Interviewer: The target is a DUF2642 domain-containing protein from Paenibacillus.

Target sequence: MRYVDWLQGFIGSETEVTISGDVIVGTLTEVGDGTITLEVPPIIYGPPTNTAIIPLRSIEFVRVVSS

Starting nanobody, numbered sequentially along the chain: QVQLQESGGGLVQAGGSLRLSCAASGGTFSTLLMAWFRQAPGKAREFAAGIAPKRGVADYEDSVKGRFTISRDNAKNTMYLQMNSLKPEDTAVYYCAAAEALSLGQPGEPEGYDYWGKGTQVTVSS

Predicted complex (target, then binder):
Amino acid sequence: MRYVDWLQGFIGSETEVTISGDVIVGTLTEVGDGTITLEVPPIIYGPPTNTAIIPLRSIEFVRVVSS
Amino acid sequence: QVQLQESGGGLVQAGGSLRLSCAASGGTFSTLLMAWFRQAPGKAREFAAGIAPKRGVADYEDSVKGRFTISRDNAKNTMYLQMNSLKPEDTAVYYCAAAEALSLGQPGEPEGYDYWGKGTQVTVSS
């Protein structure tokens, strides 16, 4: 069983992804070859971005958030 | 703090069926990664089946695919393992396991799970 197979089960869930002491929160929308994609809220006054692409090798933990 | 309690083990003839239950308390059940591990006499504890949070996408060890079905009922805080077409080699203590986060280890490794039940014996006679 592969780590990425389990991550595919998280698709559609709000997740907390821990990378090197930082936490990115967003909805997991895609598990690709070597990366995952989160949909994140845009910031006020910043560029209108709603995605974060995170390399699998950077991930320490992925937790599904309640609800 | 999550607590897990297995039930449903017993003695069954080869070809028979059993359904194991794992009742969970504490924490938030729907966000848990959950799995069944089994340990035959004299062998290491081995992954049998696992189920992802919420939607419940399942994965299985090759030797049980097509015979075992893992499921979860988030309203009842309970995970199930339906075991059909049982063979003597399925004889083992079956453990319910849970984790709040998917870590660097593979989900099939016992070290990836923080909470464990005390196990239920399944014995399949020939």

All structures and binding outcomes here are computed predictions, not measurements.

What does glutamine 106 to leucine do in the binder's CDR3?

Designer: It is predicted to be tolerated, with no real gain, so the starting design remains the current lead. Gln106 only grazes the target's Arg2 and Tyr3, and leucine just brushes Tyr3. A new backbone hydrogen bond from the binder's Tyr60 to the target's Arg2 makes no evident difference.

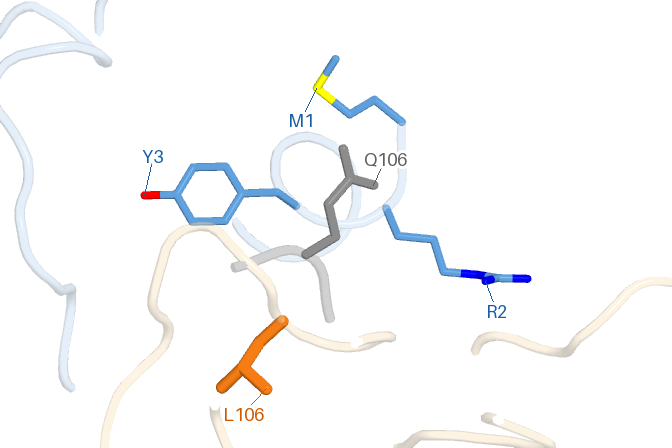
Glutamine 106 to leucine beside the target's Met1, Arg2 and Tyr3, with the old side chain gray, the new one orange and target residues blue. Here and below, any dashes link polar atoms that lie close in one sampled model; the description keeps to bonds found in a majority of the models.

Interviewer: What about isoleucine 51 to arginine, in CDR2?

Designer: That is predicted to weaken binding. Ile51 has only marginal contact with the target's Trp6, and the mutant cannot be placed reliably on the target. Isoleucine may mainly support the nanobody's own fold, a job that suits a charged side chain poorly.

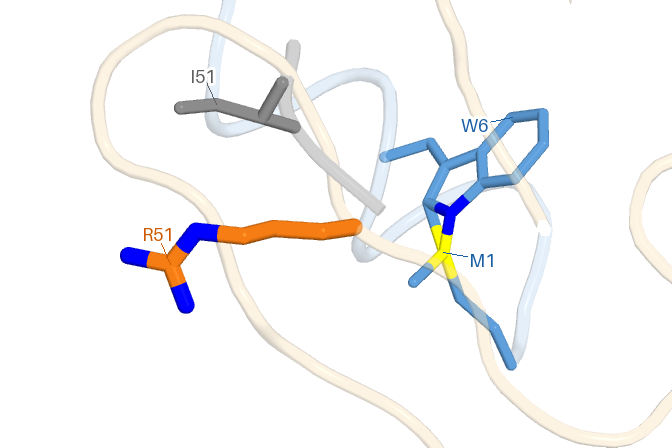
Isoleucine 51 to arginine, with the target's Met1 and Trp6.

Interviewer: And lysine 54 to phenylalanine, in the same loop?

Designer: This mutant is expected to be a weaker binder. Lys54 lies at the fringe of the target's Ser13, Val64 and Ser67. A rigid ring may suit that partly polar edge less than a flexible lysine, but there is no dependable model of the complex to check.

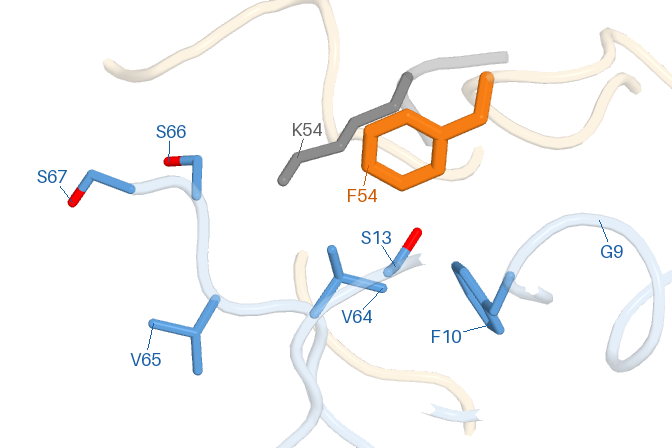
Lysine 54 to phenylalanine, with target residues including Phe10, Ser13, Val64 and Ser67.

Interviewer: How does isoleucine 51 to lysine fare?

Designer: It is predicted to be damaging. Ile51 skims the target's Trp6, whereas lysine, like arginine, leaves the binding arrangement uncertain. Together they suggest that this position dislikes long, positive side chains.

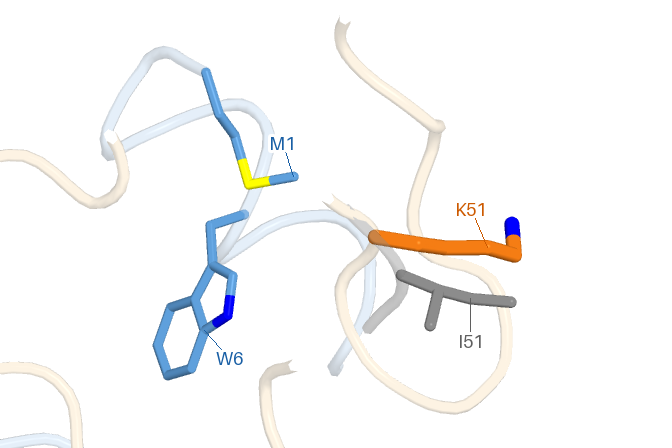
Isoleucine 51 to lysine, with the target's Met1 and Trp6.

Interviewer: In CDR1, what happens with leucine 33 to arginine?

Designer: Binding is predicted to weaken. Leu33 rests against Trp6 and Phe10 on the target's helix, and no trustworthy arrangement emerges with arginine. Burying a charge against that hydrophobic patch is probably costly.

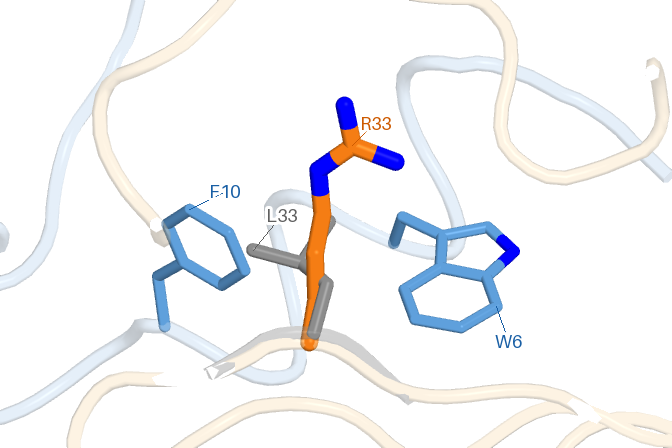
Leucine 33 to arginine, overlaid on the earlier design's pose, with the target's Trp6 and Phe10.

Interviewer: And leucine 33 to tryptophan?

Designer: Predicted binding is about unchanged, so the current lead stays. Tryptophan keeps leucine's contacts with the target's Trp6 and Phe10, and also reaches Val62, hydrogen bonding to its backbone. The binder's Leu104 gains contacts, but its Leu102 loses the target's Leu7 and Phe10, so gains and losses may cancel.

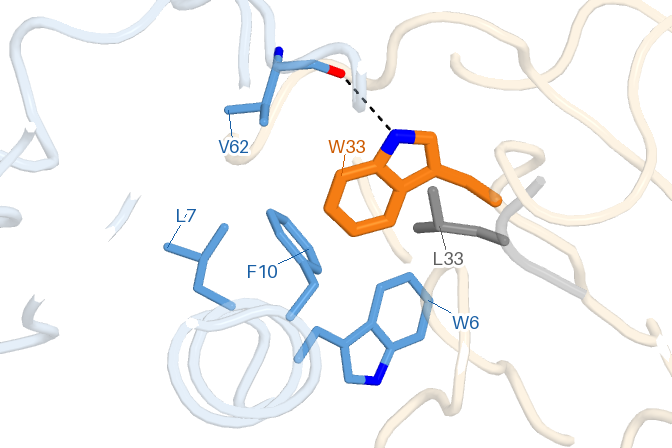
Leucine 33 to tryptophan, with the target's Trp6, Leu7, Phe10 and Val62.

Interviewer: What does alanine 52 to threonine do in CDR2?

Designer: It is predicted to strengthen binding, and the mutant becomes the current lead. Alanine hardly reaches the target's Trp6, Gly9 and Phe10, while threonine sits snugly against them. The slightly larger side chain plausibly fills the space that Gly9 leaves on the helix. The binder's Asp59 also gains a hydrogen bond to the target's Trp6.

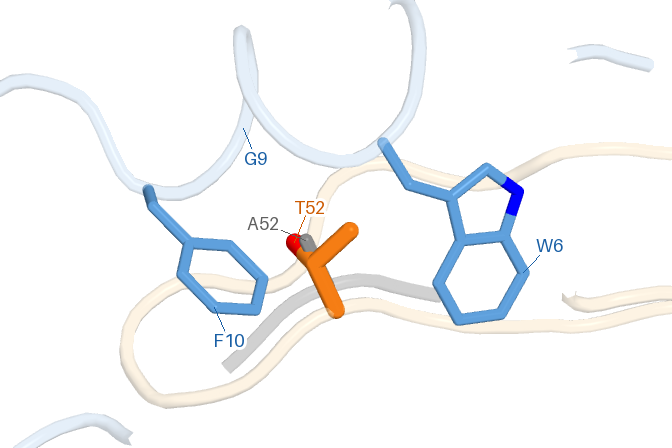
Alanine 52 to threonine, with the target's Trp6, Gly9 and Phe10.

Interviewer: How about leucine 104 to proline, in CDR3?

Designer: We expect a stronger binder, and the substitution is carried forward. Leu104 is only loosely near the target's Tyr3, Ile59 and Glu60, whereas proline settles against Tyr3. Proline often stacks well on aromatic rings, and it may also stiffen the loop in a useful shape.

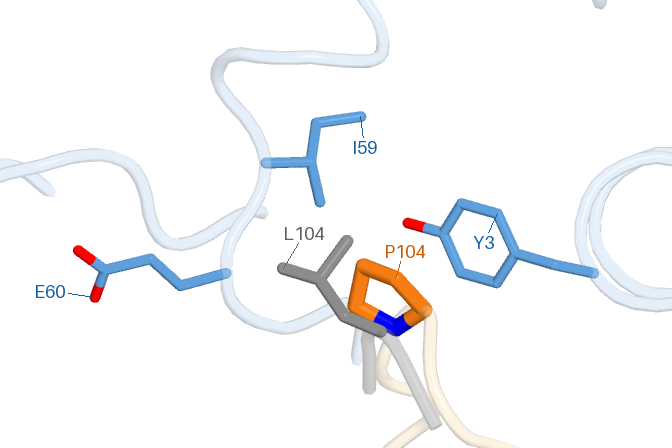
Leucine 104 to proline, with the target's Tyr3, Ile59 and Glu60.

Interviewer: What follows from glycine 108 to lysine, further along CDR3?

Designer: It is predicted to be severely damaging. Glycine grazes the target's Arg2, and lysine merely grazes Met1 instead. The binder's Asp59 gains contact with Met1, but it and Phe47 lose Arg2, and the binder's Leu33 loses the target's Phe10. Lysine seems to disturb the fit without finding a good partner.

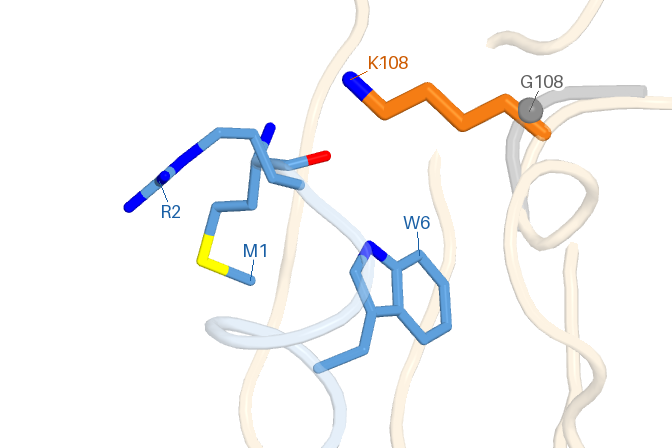
Glycine 108 to lysine, with the target's Met1, Arg2 and Trp6.

Interviewer: And next door, proline 107 to leucine?

Designer: That mutant is expected to be a much weaker binder. Proline lies against the target's Arg2 and Trp6, and leucine against Tyr3 and Trp6. The binder's Leu102 gains a backbone hydrogen bond to Tyr3, but its Phe47, Asp59 and Leu33 suffer the same losses as in the previous mutant. Proline may help shape this version of the loop.

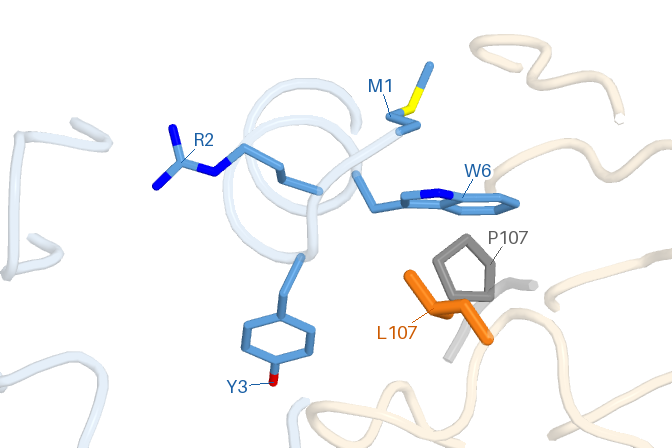
Proline 107 to leucine, with the target's Met1, Arg2, Tyr3 and Trp6.

Interviewer: What about serine 103 to arginine, also in CDR3?

Designer: It is predicted to be advantageous, giving a new current lead. Serine sits against the target's Phe61, while arginine only skims Tyr3, Glu60 and Phe61, so local packing does not explain the gain. Attraction to the negative Glu60 might contribute, as might a new hydrogen bond from the binder's Lys54 to the backbone of the target's Val65.

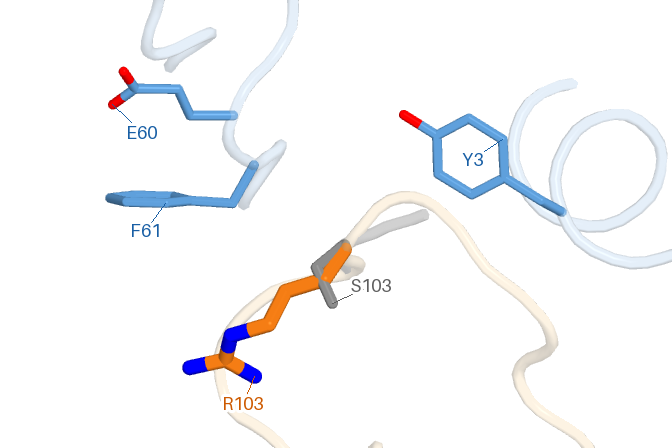
Serine 103 to arginine, with the target's Tyr3, Glu60 and Phe61.

Interviewer: With Arg103 in the binder, what does proline 107 to leucine do?

Designer: Again it is predicted to weaken binding greatly. Leucine keeps proline's contacts with the target's Tyr3 and Trp6 but gives up Arg2. The binder's Leu102 again bonds to Tyr3, but its Thr31 and Lys54 both lose the target's Val65, and its Leu33 loses Phe10. The disturbance appears to spread across the interface.

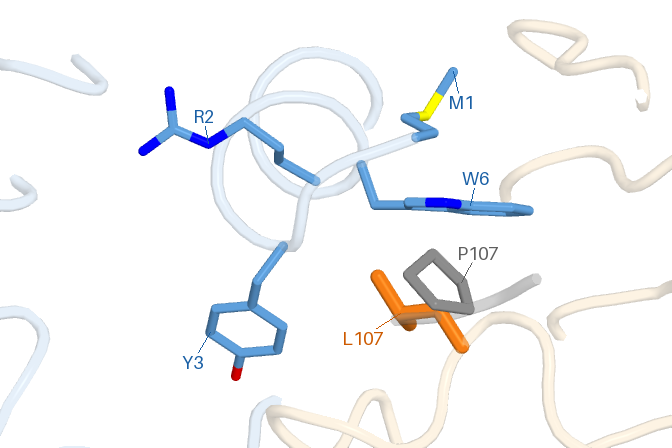
Proline 107 to leucine in the Arg103 design, with the target's Met1, Arg2, Tyr3 and Trp6.

Interviewer: How does leucine 102 to phenylalanine turn out in that loop?

Designer: A weaker binder is expected. Leu102 nestles among the target's Tyr3, Trp6, Leu7 and Phe10, and its backbone hydrogen bonds to that of Val62. Phenylalanine retains all this and adds a backbone hydrogen bond to Tyr3. However, the binder's Leu33 loses Phe10 and its Pro107 loses Tyr3, suggesting that the ring crowds its neighbors.

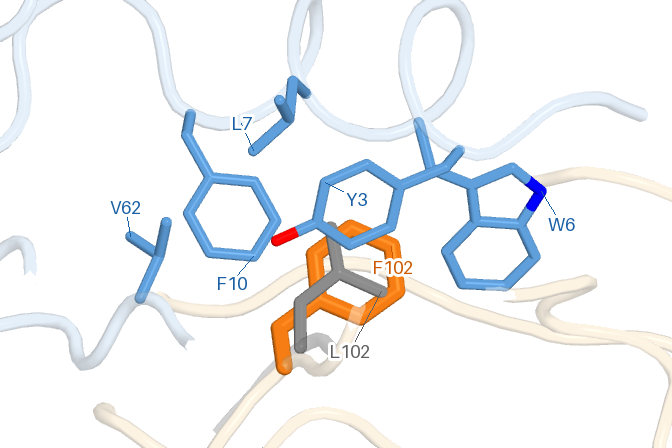
Leucine 102 to phenylalanine, with the target's Tyr3, Trp6, Leu7, Phe10 and Val62.

Interviewer: And threonine 28 to serine, in CDR1?

Designer: The substitution is predicted to be neutral and is not kept. Serine hydrogen bonds to the target's Ser66, which threonine only brushes. Such a bond at the rim probably does little more than replace one with water.

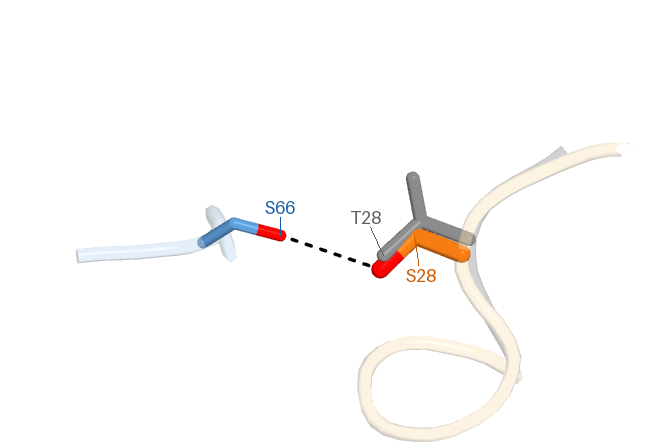
Threonine 28 to serine, with the target's Ser66.

Interviewer: What happens with proline 107 to leucine and glycine 108 to lysine together?

Designer: The pair is predicted to strengthen binding, and both enter the current lead. Leu107 keeps the target's Tyr3 and Trp6 while letting go of Arg2. Lys108 now lies against Trp6, where glycine only grazed Arg2. The binder's Lys54 gains the target's Phe10 and Ser13, and its Val57 gains Met1. In exchange, its Leu33 loses Phe10, and the hydrogen bonds from Lys54 to Val65 and Asp59 to Trp6 disappear.

Each substitution alone is predicted to be very damaging, although Lys108 alone appears only in an earlier lead. Replacing proline and glycine together may allow a loop shape that neither change supports separately.

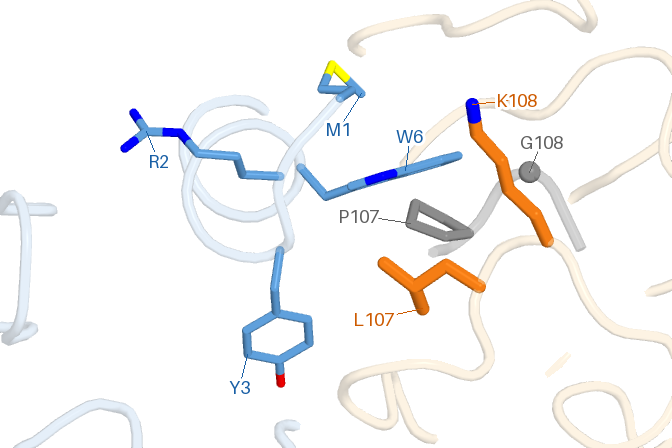
Proline 107 to leucine and glycine 108 to lysine, with the target's Met1, Arg2, Tyr3 and Trp6.

Interviewer: Back in CDR2, what about alanine 58 to threonine?

Designer: Binding is predicted to weaken sharply. Either residue scarcely reaches the target's Met1, so the effect is probably indirect. The binder's Arg55 and Leu102 gain contacts, but its Lys54 loses the target's Phe10 and Val64, and its Lys108 loses Trp6.

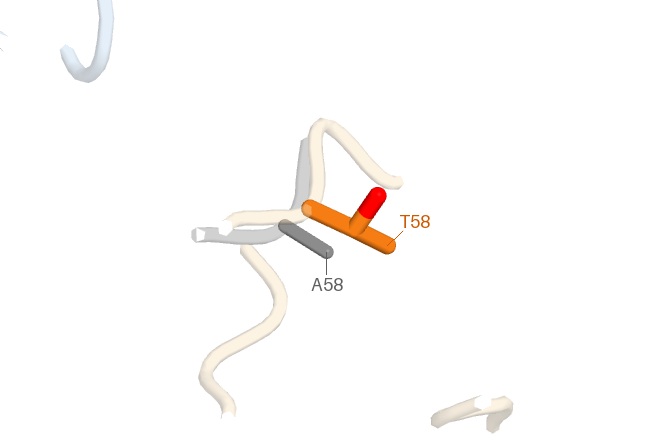
Alanine 58 to threonine, with no target residue close enough to be drawn.

Interviewer: And alanine 101 to glutamate, in CDR3?

Designer: It is predicted to be tolerated without benefit, so alanine stays. Both residues rest on the target's Phe61, and the binder's Pro104 gains contact with the target's Ile59. There seems to be room here for a longer, charged side chain.

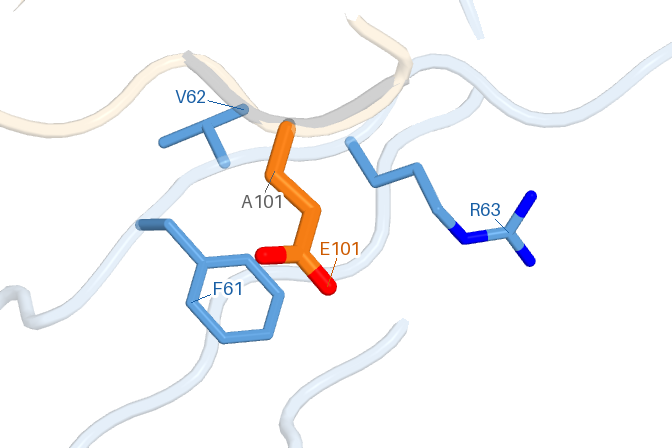
Alanine 101 to glutamate, with the target's Phe61, Val62 and Arg63.

Interviewer: Suppose leucine 33 to isoleucine accompanies alanine 101 to glutamate?

Designer: That mutant is expected to be a far weaker binder. Ile33 adds the target's Phe10 to leucine's contact with Trp6, and Glu101 reaches Arg63 as well as Phe61. But the binder's Lys54 loses the target's Phe10 and Ser13, and its Lys108 loses Trp6. Since glutamate alone is predicted to be tolerated, suspicion falls on isoleucine.

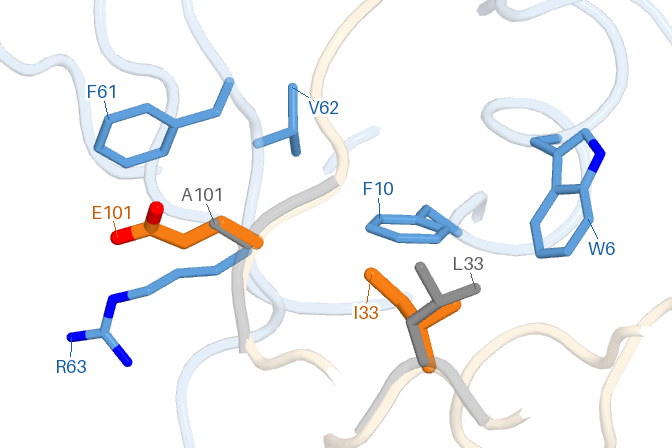
Leucine 33 to isoleucine and alanine 101 to glutamate, with the target's Trp6, Phe10, Phe61, Val62 and Arg63.

Interviewer: And leucine 33 to isoleucine by itself?

Designer: It too is predicted to be severely damaging, so isoleucine is enough to account for the pair's result. It again adds the target's Phe10 to Trp6, and the binder's Asp59 and Leu102 gain contacts, but its Lys54 loses the target's Phe10, Ser13 and Val64. Unlike leucine and tryptophan, isoleucine branches right beside the backbone, which may shift how the binder sits.

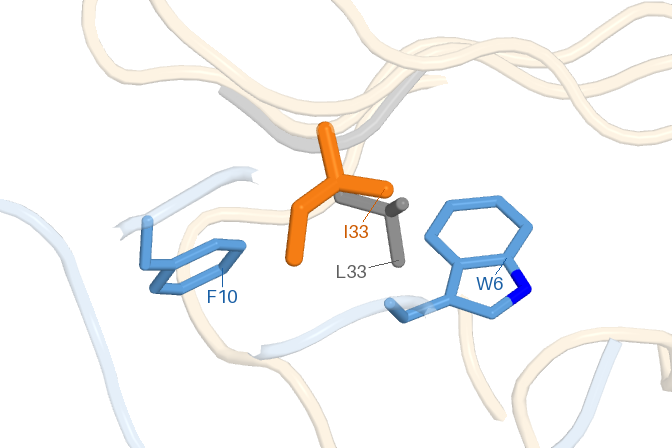
Leucine 33 to isoleucine, with the target's Trp6 and Phe10.

Interviewer: Which design is best overall?

Designer: The one carrying Thr52, Arg103, Pro104, Leu107 and Lys108. Its interface is modelled with confidence, and it is expected to be a far stronger binder than the starting nanobody.

Final sequence: QVQLQESGGGLVQAGGSLRLSCAASGGTFSTLLMAWFRQAPGKAREFAAGITPKRGVADYEDSVKGRFTISRDNAKNTMYLQMNSLKPEDTAVYYCAAAEALRPGQLKEPEGYDYWGKGTQVTVSS

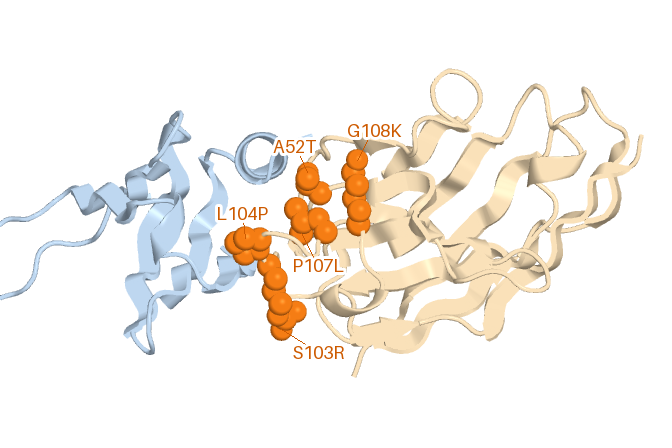
The whole final complex, with the target pale blue, the binder pale orange and side chains that differ from the start as orange spheres.

Interviewer: What does this target want from a binder?

Designer: The predictions favor close-fitting, largely nonpolar cover for the target's Tyr3, Trp6 and Phe10. In the binder, that means leucine at 33 and 102, threonine at 52, proline at 104, and Leu107 paired with Lys108. The binder's Leu102 also bonds backbone to backbone with the target's Val62, while its Thr31, Pro53 and flexible Lys54 cover the target's Val64. Arginine is favored at binder position 103, near the target's Glu60.

In the binder, they disfavor positive charge at 51, arginine or isoleucine at 33, phenylalanine at 54 or 102, threonine at 58, and introducing Leu107 or Lys108 alone. An extra contact or hydrogen bond brings no reliable predicted gain, so each substitution is best judged by what happens to the whole interface.